The target was a DUF3168 domain-containing protein from Microbacteriaceae, with the sequence: MSTIELLIPADVEVASLDHVSLHLPDHGFPNVTKAKGTLGTKLPKKNPKPPEFGRLFSTGGPPRDLVTDSPTLVVEGYAEQEQRARDLCALMVAIIEAAGRSGMLGTEIVYRARATSLPGNLPHPQVPSHFRFTAMISVDLRRKTA

The starting design was a 93-residue minibinder, with the sequence: SNNKLSEEDFYEIVNKLRELDEDKLDELAKELYEKYGLSEEDKEELKELLKIFAKYINDPDFVLIVITVIYDIDDMKEAIKYGKERVKEFLSR

Computed backbone of the complex, before any changes:
């Protein structure tokens, strides 16, 4: 009886959150981390919201080949000051793009990461206390064996 | 009742928008109208908004507006208003 090798998509959200959470503190955002509840796939539940926080999530994407998928990430930087929100979003993009050059996003193998929409001012109607900048990134991520 | 789109409706809407099929967009608008109890005026505005969304759904900058309207807003009337304002700004660039 032969064993069938399964190739399962890596979790681009977990990989990205882990990677961004590790690197943001070194770049002037020490309070935007998974551990502090200020970086995740959902808005912070706390009210009032933290002064600065990030959100990222995947909107899906096509497979590229048998071992690689090309998911898309939405990346958001929130802050009470416009320049900080812009800088946070841009830095999240830069960190993920740098992972594309180094080959690792968190613990996952990444072949490419490129912004497909640069950070733009797009207010969130239910978070009026904060500016929001949003961007999109295409990520080529290696599948995992099961 | 709650005017917020369910998570299942969100993914269904995005998929239908990417298909660029006017008949499916009309069905979607009717489903949303009936599910969320929209007025006839709001129904027409929703139809027009969905047609614009379908036309520009492949522009990455525009997709972020669509996601906010569909995913982030709890109230369908507020979502329609927000969408109209952002579309106006987008098209004026």
């Amino acid at each position: 009886m032969s064993t069938i090798e399964l190739l399962i998509p890596a979790d681009v959200e977990v990989a990205s959150l882990d990677h961004v959470s590790l690197h943001l503190p070194d770049h002037g955002f020490p309070n935007v981390t998974k551990a502090k509840g200020t970086l995740g796939t959902k808005l912070p539940k706390k009210n009032p919201k933290p002064p600065e926080f990030g959100r990222l999530f995947s909107t899906g994407g096509p497979p590229r080949d048998l071992v690689t998928d090309s998911p898309t990430l939405v990346v958001e930087g929130y802050a009470e000051q416009e320049q900080r929100a812009r800088d946070l979003c841009a830095l999240m993009v830069a960190i993920i793009e740098a992972a594309g050059r180094s080959g690792m996003l968190g613990t996952e193998i990444v072949y490419r990461a490129r912004a497909t929409s640069l950070p733009g001012n797009l207010p969130h109607p239910q978070v009026p206390s904060h500016f929001r900048f949003t961007a999109m990134i295409s990520v080529d991520l290696r599948r995992k064996t099961a | 009742s709650n005017n917020k789109l369910s998570e299942e409706d969100f993914y269904e809407i995005v998929n239908k928008l990417r298909e660029l099929d006017e008949d499916k967009l009309d069905e979607l608008a009717k489903e949303l109208y009936e599910k969320y109890g929209l007025s006839e005026e709001d129904k027409e505005e929703l139809k027009e908004l969905l047609k614009i969304f379908a036309k520009y759904i492949n522009d990455p900058d525009f997709v972020l507006i669509v996601i906010t309207v569909i995913y982030d807003i709890d109230d369908m009337k507020e979502a329609i208003k927000y969408g109209k304002e952002r579309v106006k700004e987008f098209l004026s660039r």

The site comprised the face of several target strands and the loops beside them. It offered nonpolar surface at Phe57, Val74 and Met136, charge at Arg55, Glu76 and Arg132, and a loop running from Leu122 to Gln126. Binder helix 4 lay against the strands, and helix 5 met that loop. No binder was made or assayed, so all structures and binding outcomes here are predictions. Each variant was compared with the best design up to that point, called the parent sequence.

The first replacement, Arg18→Phe, changed a helix 1 residue that had no steady contact with the target. Set against the parent sequence, the variant was predicted to bind worse. It could not be placed reliably on the target, so no contacts were available to explain the loss.

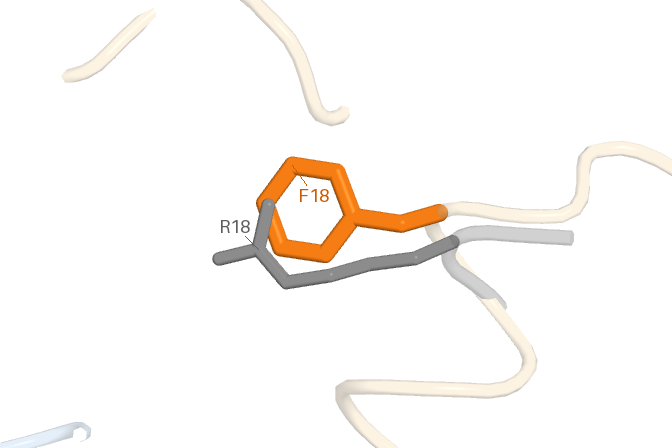
Arg18→Phe, with the old side chain gray and the new one orange; target residues, blue in the close-ups, were too distant to draw here. In every panel, a dashed line is a polar contact in that particular model; the text follows the consensus of the predictions, so the two can differ.

Tyr71→Lys, in helix 4, replaced a residue that hydrogen-bonded to target Lys42. Here predicted binding held about steady, and the parent sequence was retained. The binder shifted: Lys71 and Thr68 rested on target Phe57 in place of Ile67, and Arg18 reached the backbone of target Thr59, while Asp61 lost its bond to target Ser117. These gains and losses may have cancelled.

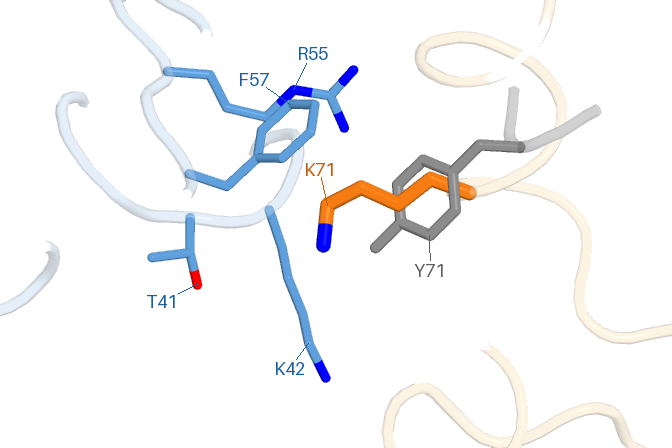
Tyr71→Lys with target Thr41, Lys42, Arg55 and Phe57.

Tyr82→Trp enlarged a helix 5 side chain that lay against target Pro125 and hydrogen-bonded to the backbone of target Pro123. The computed outcome, relative to the parent sequence, was a loss. No dependable binding mode emerged. Tryptophan lacks the phenolic hydroxyl, and its larger ring system may have fitted poorly against the loop.

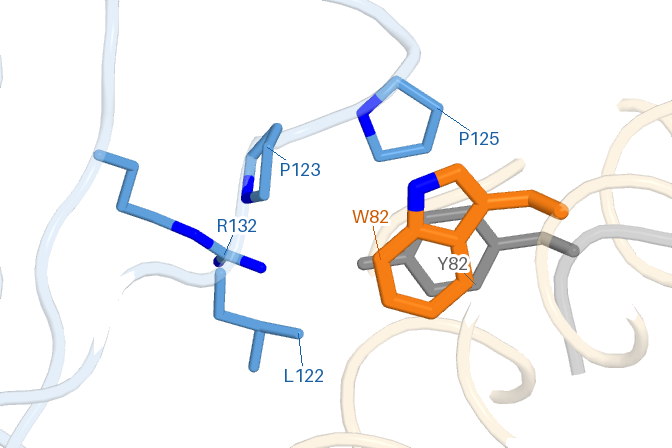
Tyr82→Trp with target Leu122, Pro123, Pro125 and Arg132.

Val63→Thr and Leu64→Met were made together in helix 4. Val63 had touched target Met136, and Leu64 had nestled against target Val74, Thr134, Ala135 and Met136. Built from the parent sequence, this variant was predicted to be the weaker binder, and its position was uncertain. A hydroxyl and a more flexible chain could each have disturbed the nonpolar packing, but their effects could not be separated.

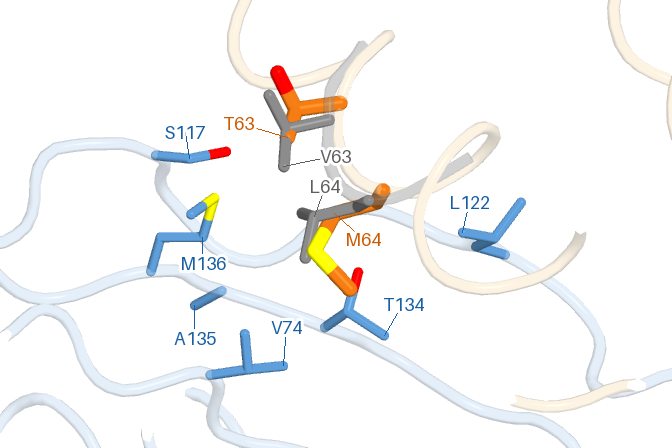
Val63→Thr and Leu64→Met with target Val74, Ser117, Leu122, Thr134, Ala135 and Met136.

The next variant combined Glu34→Lys, at a helix 2 position without steady target contact, and Ile73→Ala, at a loop position touching target Pro125. Its modelled binding was judged better than that of the parent sequence, and both replacements were carried forward. Neither new residue made a lasting contact, but helix 4 changed partners. Binder Ile67 met target Thr59, Thr68 exchanged a bond to target Arg132 for packing against target Leu122, and Asp72 traded its salt bridge with target Arg55 for a hydrogen bond to target His124. Binder Tyr71 released target Lys42. This resettling may have produced the gain, though neither replacement could be credited alone.

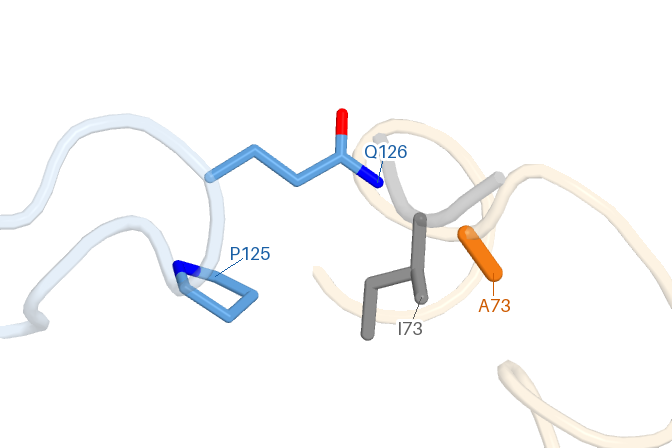
Ile73→Ala with target Pro125 and Gln126.

Arg18→Ala and Arg86→Lys removed two binder arginines. The former had no steady partner, while the latter, in helix 5, leaned on target Leu122 near the like charge of target Arg132. Here the pair sharply lowered predicted binding and left no trustworthy model of the complex. Lysine preserved the charge at position 86, so arginine's shape there, the side chain at position 18, or both probably mattered.

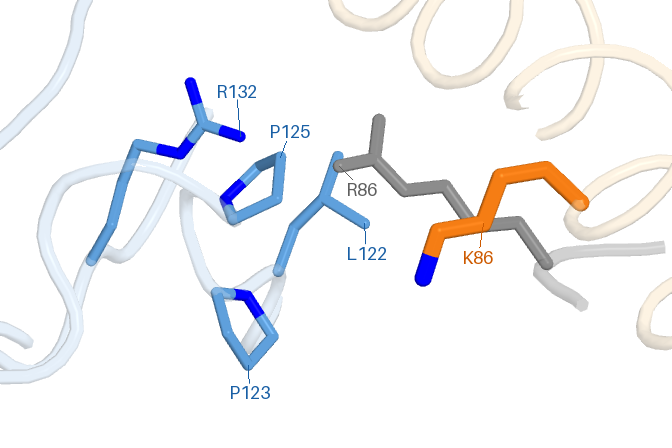
Arg86→Lys with target Leu122, Pro123, Pro125 and Arg132.

Glu45→Asp shortened a helix 3 side chain that made no regular contact with the target. With the parent sequence as the point of comparison, the predicted outcome was a large gain, and the replacement was kept. Asp45 likewise had no steady partner, but helix 1 gained several: Phe10 settled on target Phe57, and Arg18 both packed against and hydrogen-bonded to target Thr59. The effect was presumably indirect, by a route the contacts did not reveal.

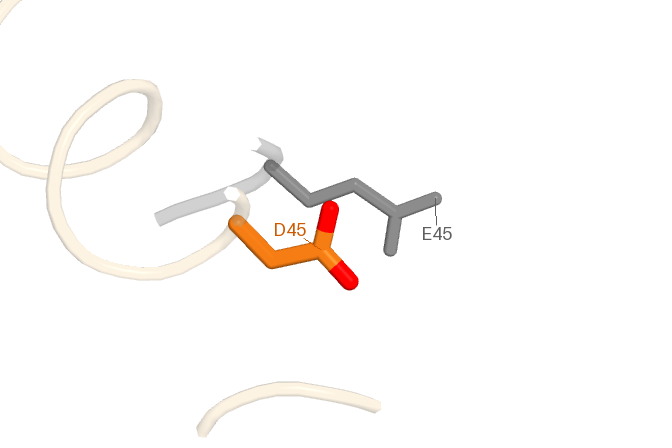
Glu45→Asp, with no target residue near enough to be drawn.

Asp61→Asn neutralized the helix 4 residue that hydrogen-bonded to target Ser117. Derived from the new parent sequence, the variant was by far the weaker binder in the prediction. Asn61 kept the bond, but binder Phe10 left target Phe57 and Thr59, and Arg18 lost its bond to that threonine. New contacts, from binder Tyr11 to the target Thr59 backbone and from Ile67 to target Val74, apparently did not compensate. The carboxylate may have helped orient the whole binder.

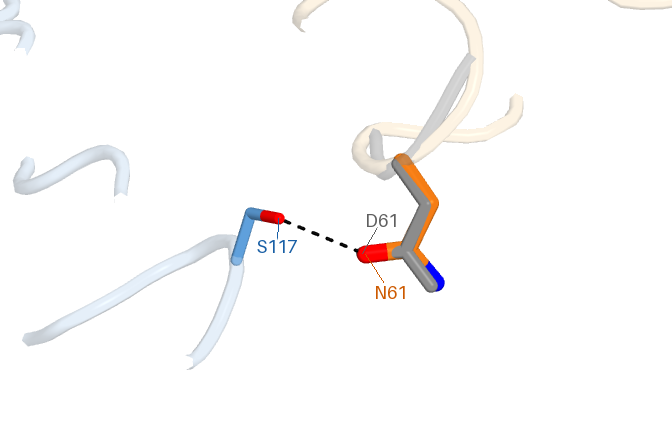
Asp61→Asn with target Ser117.

Pro60→Gln was paired with Arg86→Phe. Pro60, in helix 4, had grazed target Thr116, Ser117 and Met136, and Arg86 had rested on target Leu122 while bonding to the target Pro123 backbone. Against the parent sequence, computed binding was judged far worse. Gln60 only brushed target Met136, Phe86 lay on target Pro125, and binder Thr68 moved from target Leu122 to Arg132. A phenyl ring cannot replace arginine's hydrogen bond, although the loss of proline's rigidity may also have contributed.

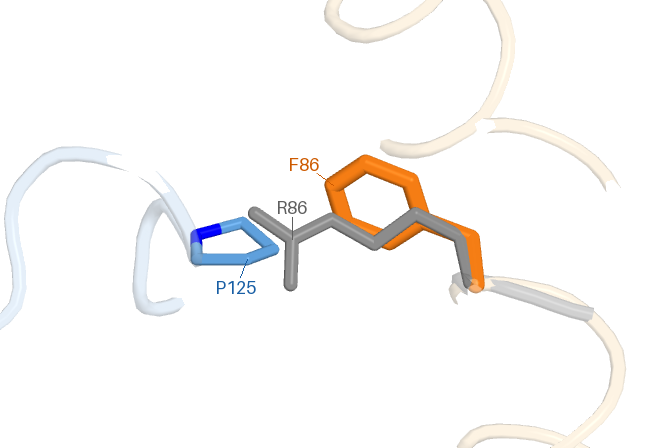
Arg86→Phe with target Pro125, the old binder laid onto the new pose.

Arg18→His altered a residue that now lay against target Thr59 and hydrogen-bonded to it. Here the replacement greatly lowered expected binding. His18 found no steady partner, binder Phe10 came off target Phe57, and Tyr71 lost the bonds it made in this parent sequence to target Thr41 and Lys42. Histidine, shorter and mostly uncharged, probably could not span the gap as arginine had.

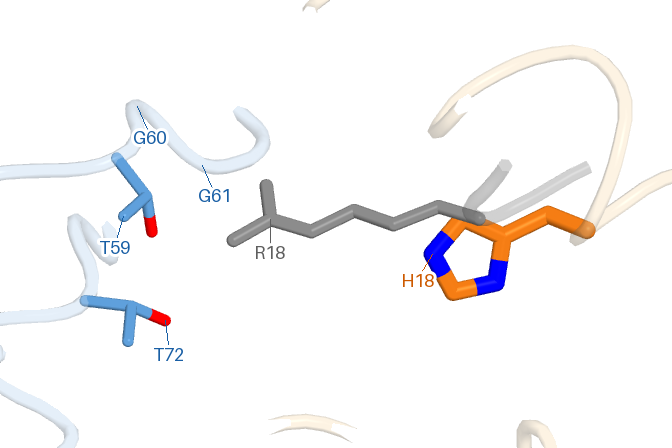
Arg18→His with target Thr59, Gly60, Gly61 and Thr72.

Glu7→Ala removed a helix 1 carboxylate that only skimmed target Lys42. The predicted outcome relative to the parent sequence was a loss. Ala7 made no lasting contact, and although binder Ile67 gained target Val74, Phe10 lost its packing and Arg18 its bond to target Thr59. Even a loose attraction between opposite charges may have helped hold helix 1 in place.

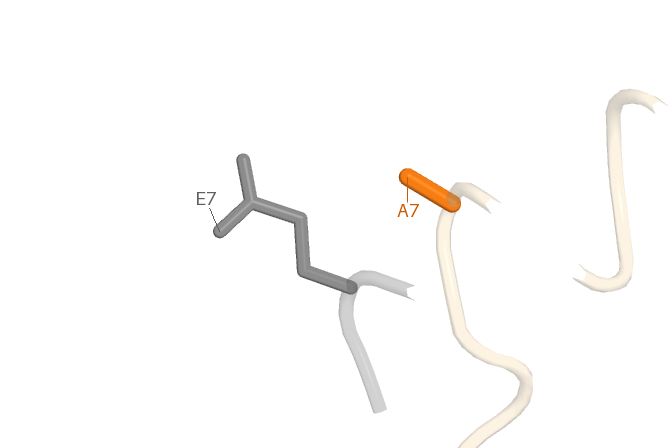
Glu7→Ala, the old binder laid onto the new pose, with no target residue close enough to draw.

Tyr71→Lys was then tried in the current parent sequence, where the tyrosine lay against target Arg55 and Phe57 and hydrogen-bonded to target Lys42 and the Thr41 backbone. The variant was predicted to be the stronger binder and became the parent sequence. Lys71 gave up both bonds but kept the packing, presumably through its methylene groups, despite the nearby positive charge of target Arg55. These contacts did not readily explain the gain. Since the same replacement had earlier made little difference, its value appeared to depend on the rest of the binder.

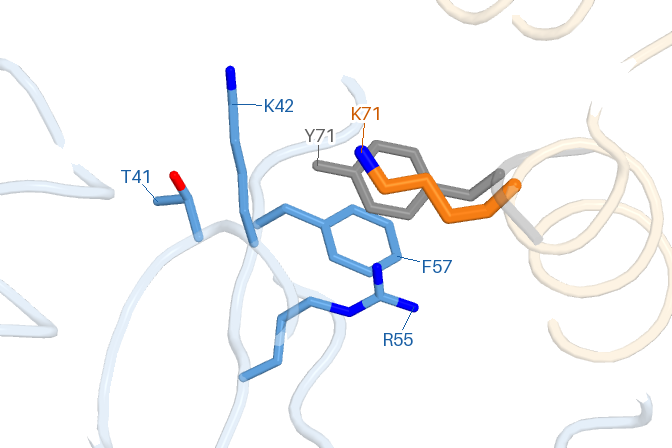
Tyr71→Lys with target Thr41, Lys42, Arg55 and Phe57.

Leu64→Ala trimmed the side chain seated among target Val74, Thr134, Ala135 and Met136. Assessed against the parent sequence, its predicted binding was far worse, and no reliable placement was found. A lone methyl group probably left this patch of the strands uncovered. Together with the earlier variant containing Met64, the result suggested a preference for leucine's size and branched shape.

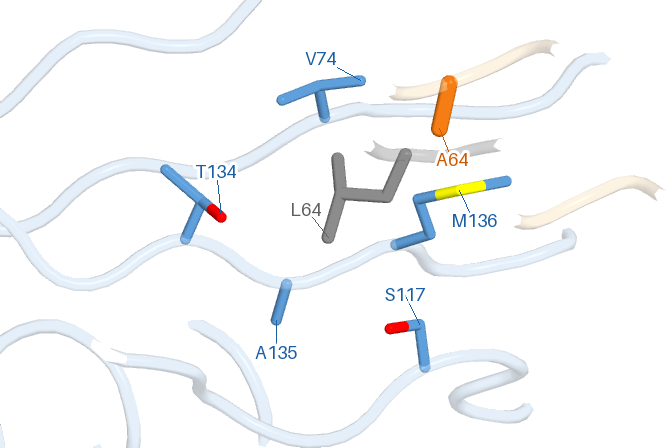
Leu64→Ala with target Val74, Ser117, Thr134, Ala135 and Met136.

Val63→Ala shortened the neighbouring residue, which packed against target Met136. Here the replacement lowered computed binding. Ala63 made only glancing contact with the methionine, and the other contacts were unchanged, so a local loss of nonpolar packing was the likely cause.

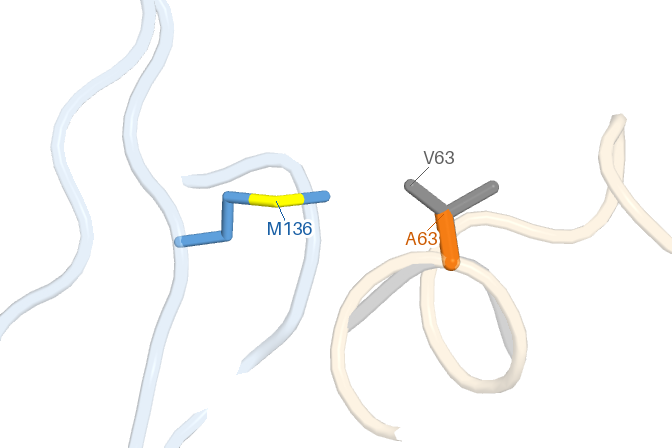
Val63→Ala with target Met136.

Glu7→Asp took one methylene from a residue that by now formed a salt bridge with target Lys42. The predicted outcome was roughly a draw, and the parent sequence kept its glutamate. Asp7 made the same salt bridge. Read alongside the alanine variant, this suggested that charge mattered more than length at this position.

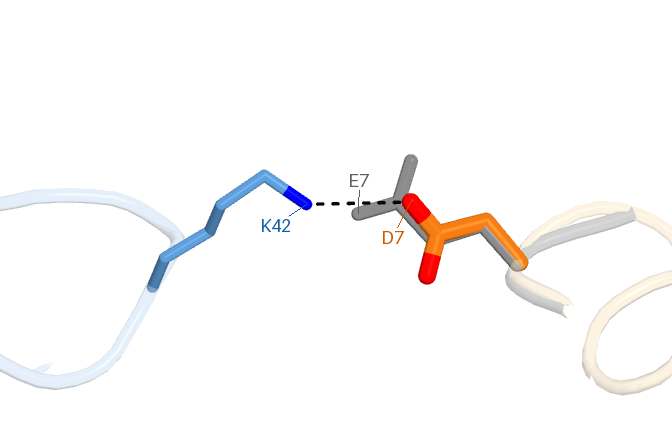
Glu7→Asp with target Lys42.

Asp61→Ser and Val63→Met changed the residues that, respectively, bonded to target Ser117 and rested on target Met136. The variant was expected to be a weaker binder than its parent sequence. Ser61 scarcely reached its partner, Met63 had no steady contact, and binder Arg18 lost a bond to the backbone of target Gly60. Serine may have been too short and methionine the wrong shape, but neither was tested alone.

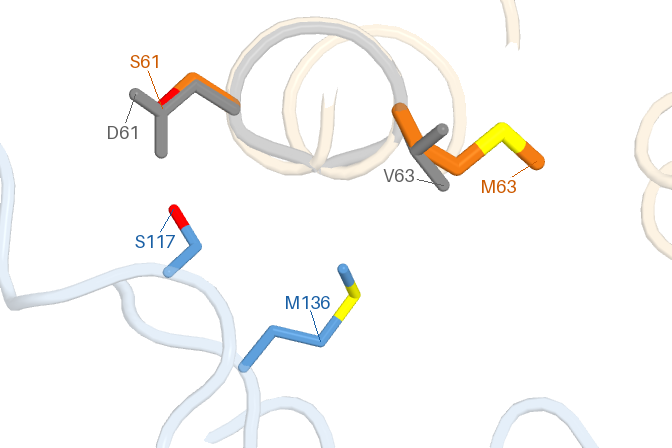
Asp61→Ser and Val63→Met with target Ser117 and Met136.

Asp72→Asn and Arg86→Asp both altered charges facing the target loop. Asp72, though close to target Glu76, had formed a salt bridge with target Arg132 and engaged target His124, Pro125 and Gln126. Arg86 had held target Leu122 and Pro123. Compared with the parent sequence, modelled binding was judged far worse, with no convincing arrangement of the complex. Any relief of like-charge repulsion was probably outweighed by loss of the salt bridge, of arginine's hold on the loop, or of both.

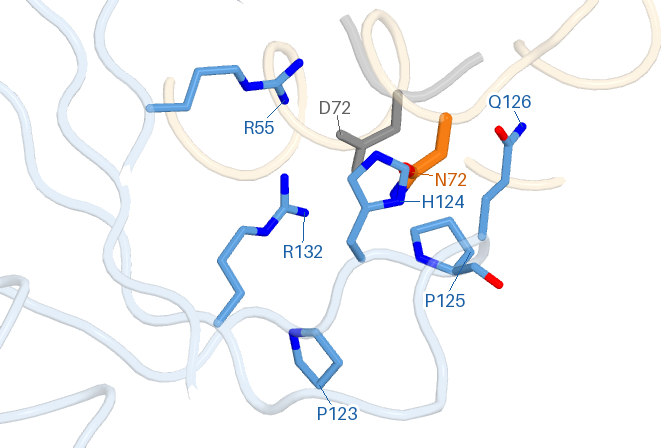
Asp72→Asn with target Arg55, Pro123 to Gln126 and Arg132, the variant laid onto the earlier design's pose.

Phe10→Tyr added a hydroxyl to the helix 1 ring that lay on target Phe57. Here predicted binding fell steeply. Tyr10 still met that ring, but binder Arg18 no longer packed against target Thr59. The hydroxyl may have been costly to bury or may have nudged the helix, although so small a change in contacts did not fully explain the loss.

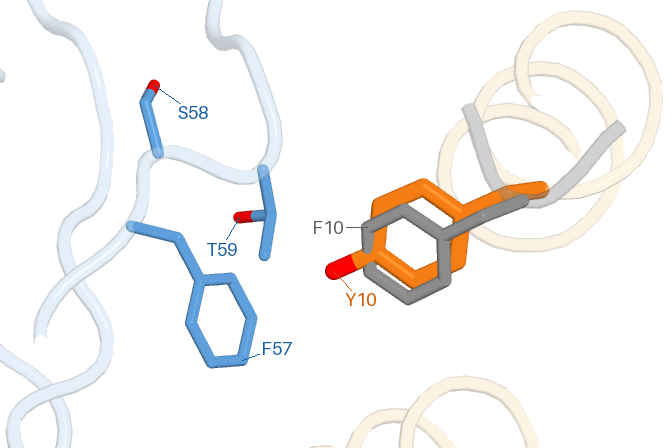
Phe10→Tyr with target Phe57, Ser58 and Thr59.

The best design overall carried Glu34→Lys, Glu45→Asp, Tyr71→Lys and Ile73→Ala. It was predicted to bind far better than the starting design, and its interface was modelled with confidence. Its sequence was: SNNKLSEEDFYEIVNKLRELDEDKLDELAKELYKKYGLSEEDKEDLKELLKIFAKYINDPDFVLIVITVIKDADDMKEAIKYGKERVKEFLSR

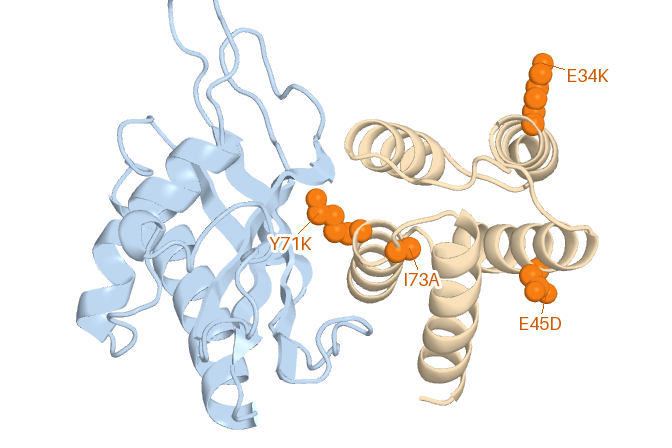
The whole final complex, with the target pale blue, the binder pale orange and the side chains that differ from the start as orange spheres.

The predictions favored a binder that covered the target strands with branched nonpolar side chains: Leu64 on the patch around target Val74 and Ala135, and Val63 on target Met136. Helix 1 extended the interface with an unsubstituted phenyl ring at position 10 against target Phe57, an arginine at 18 reaching target Thr59 and Gly60, and either acidic residue at 7 opposite target Lys42. Aspartate was preferred at 61, beside target Ser117. Lysine was preferred at 71, over target Arg55 and Phe57, but only after the replacements at 34, 45 and 73, whose new side chains made no steady target contact. The target loop was best served by binder Asp72, Tyr82 and Arg86, although positions 72 and 86 were varied only in double replacements.

The predictions disfavored shrinking the nonpolar side chains at 63 and 64, enlarging the rings at 10 and 82, neutralizing the acids at 7 and 61, and giving up the arginine at 18. Several of these replacements disturbed helix 1 contacts, sometimes while preserving their own, so the favored design was one that kept helices 1, 4 and 5 engaged with the target together.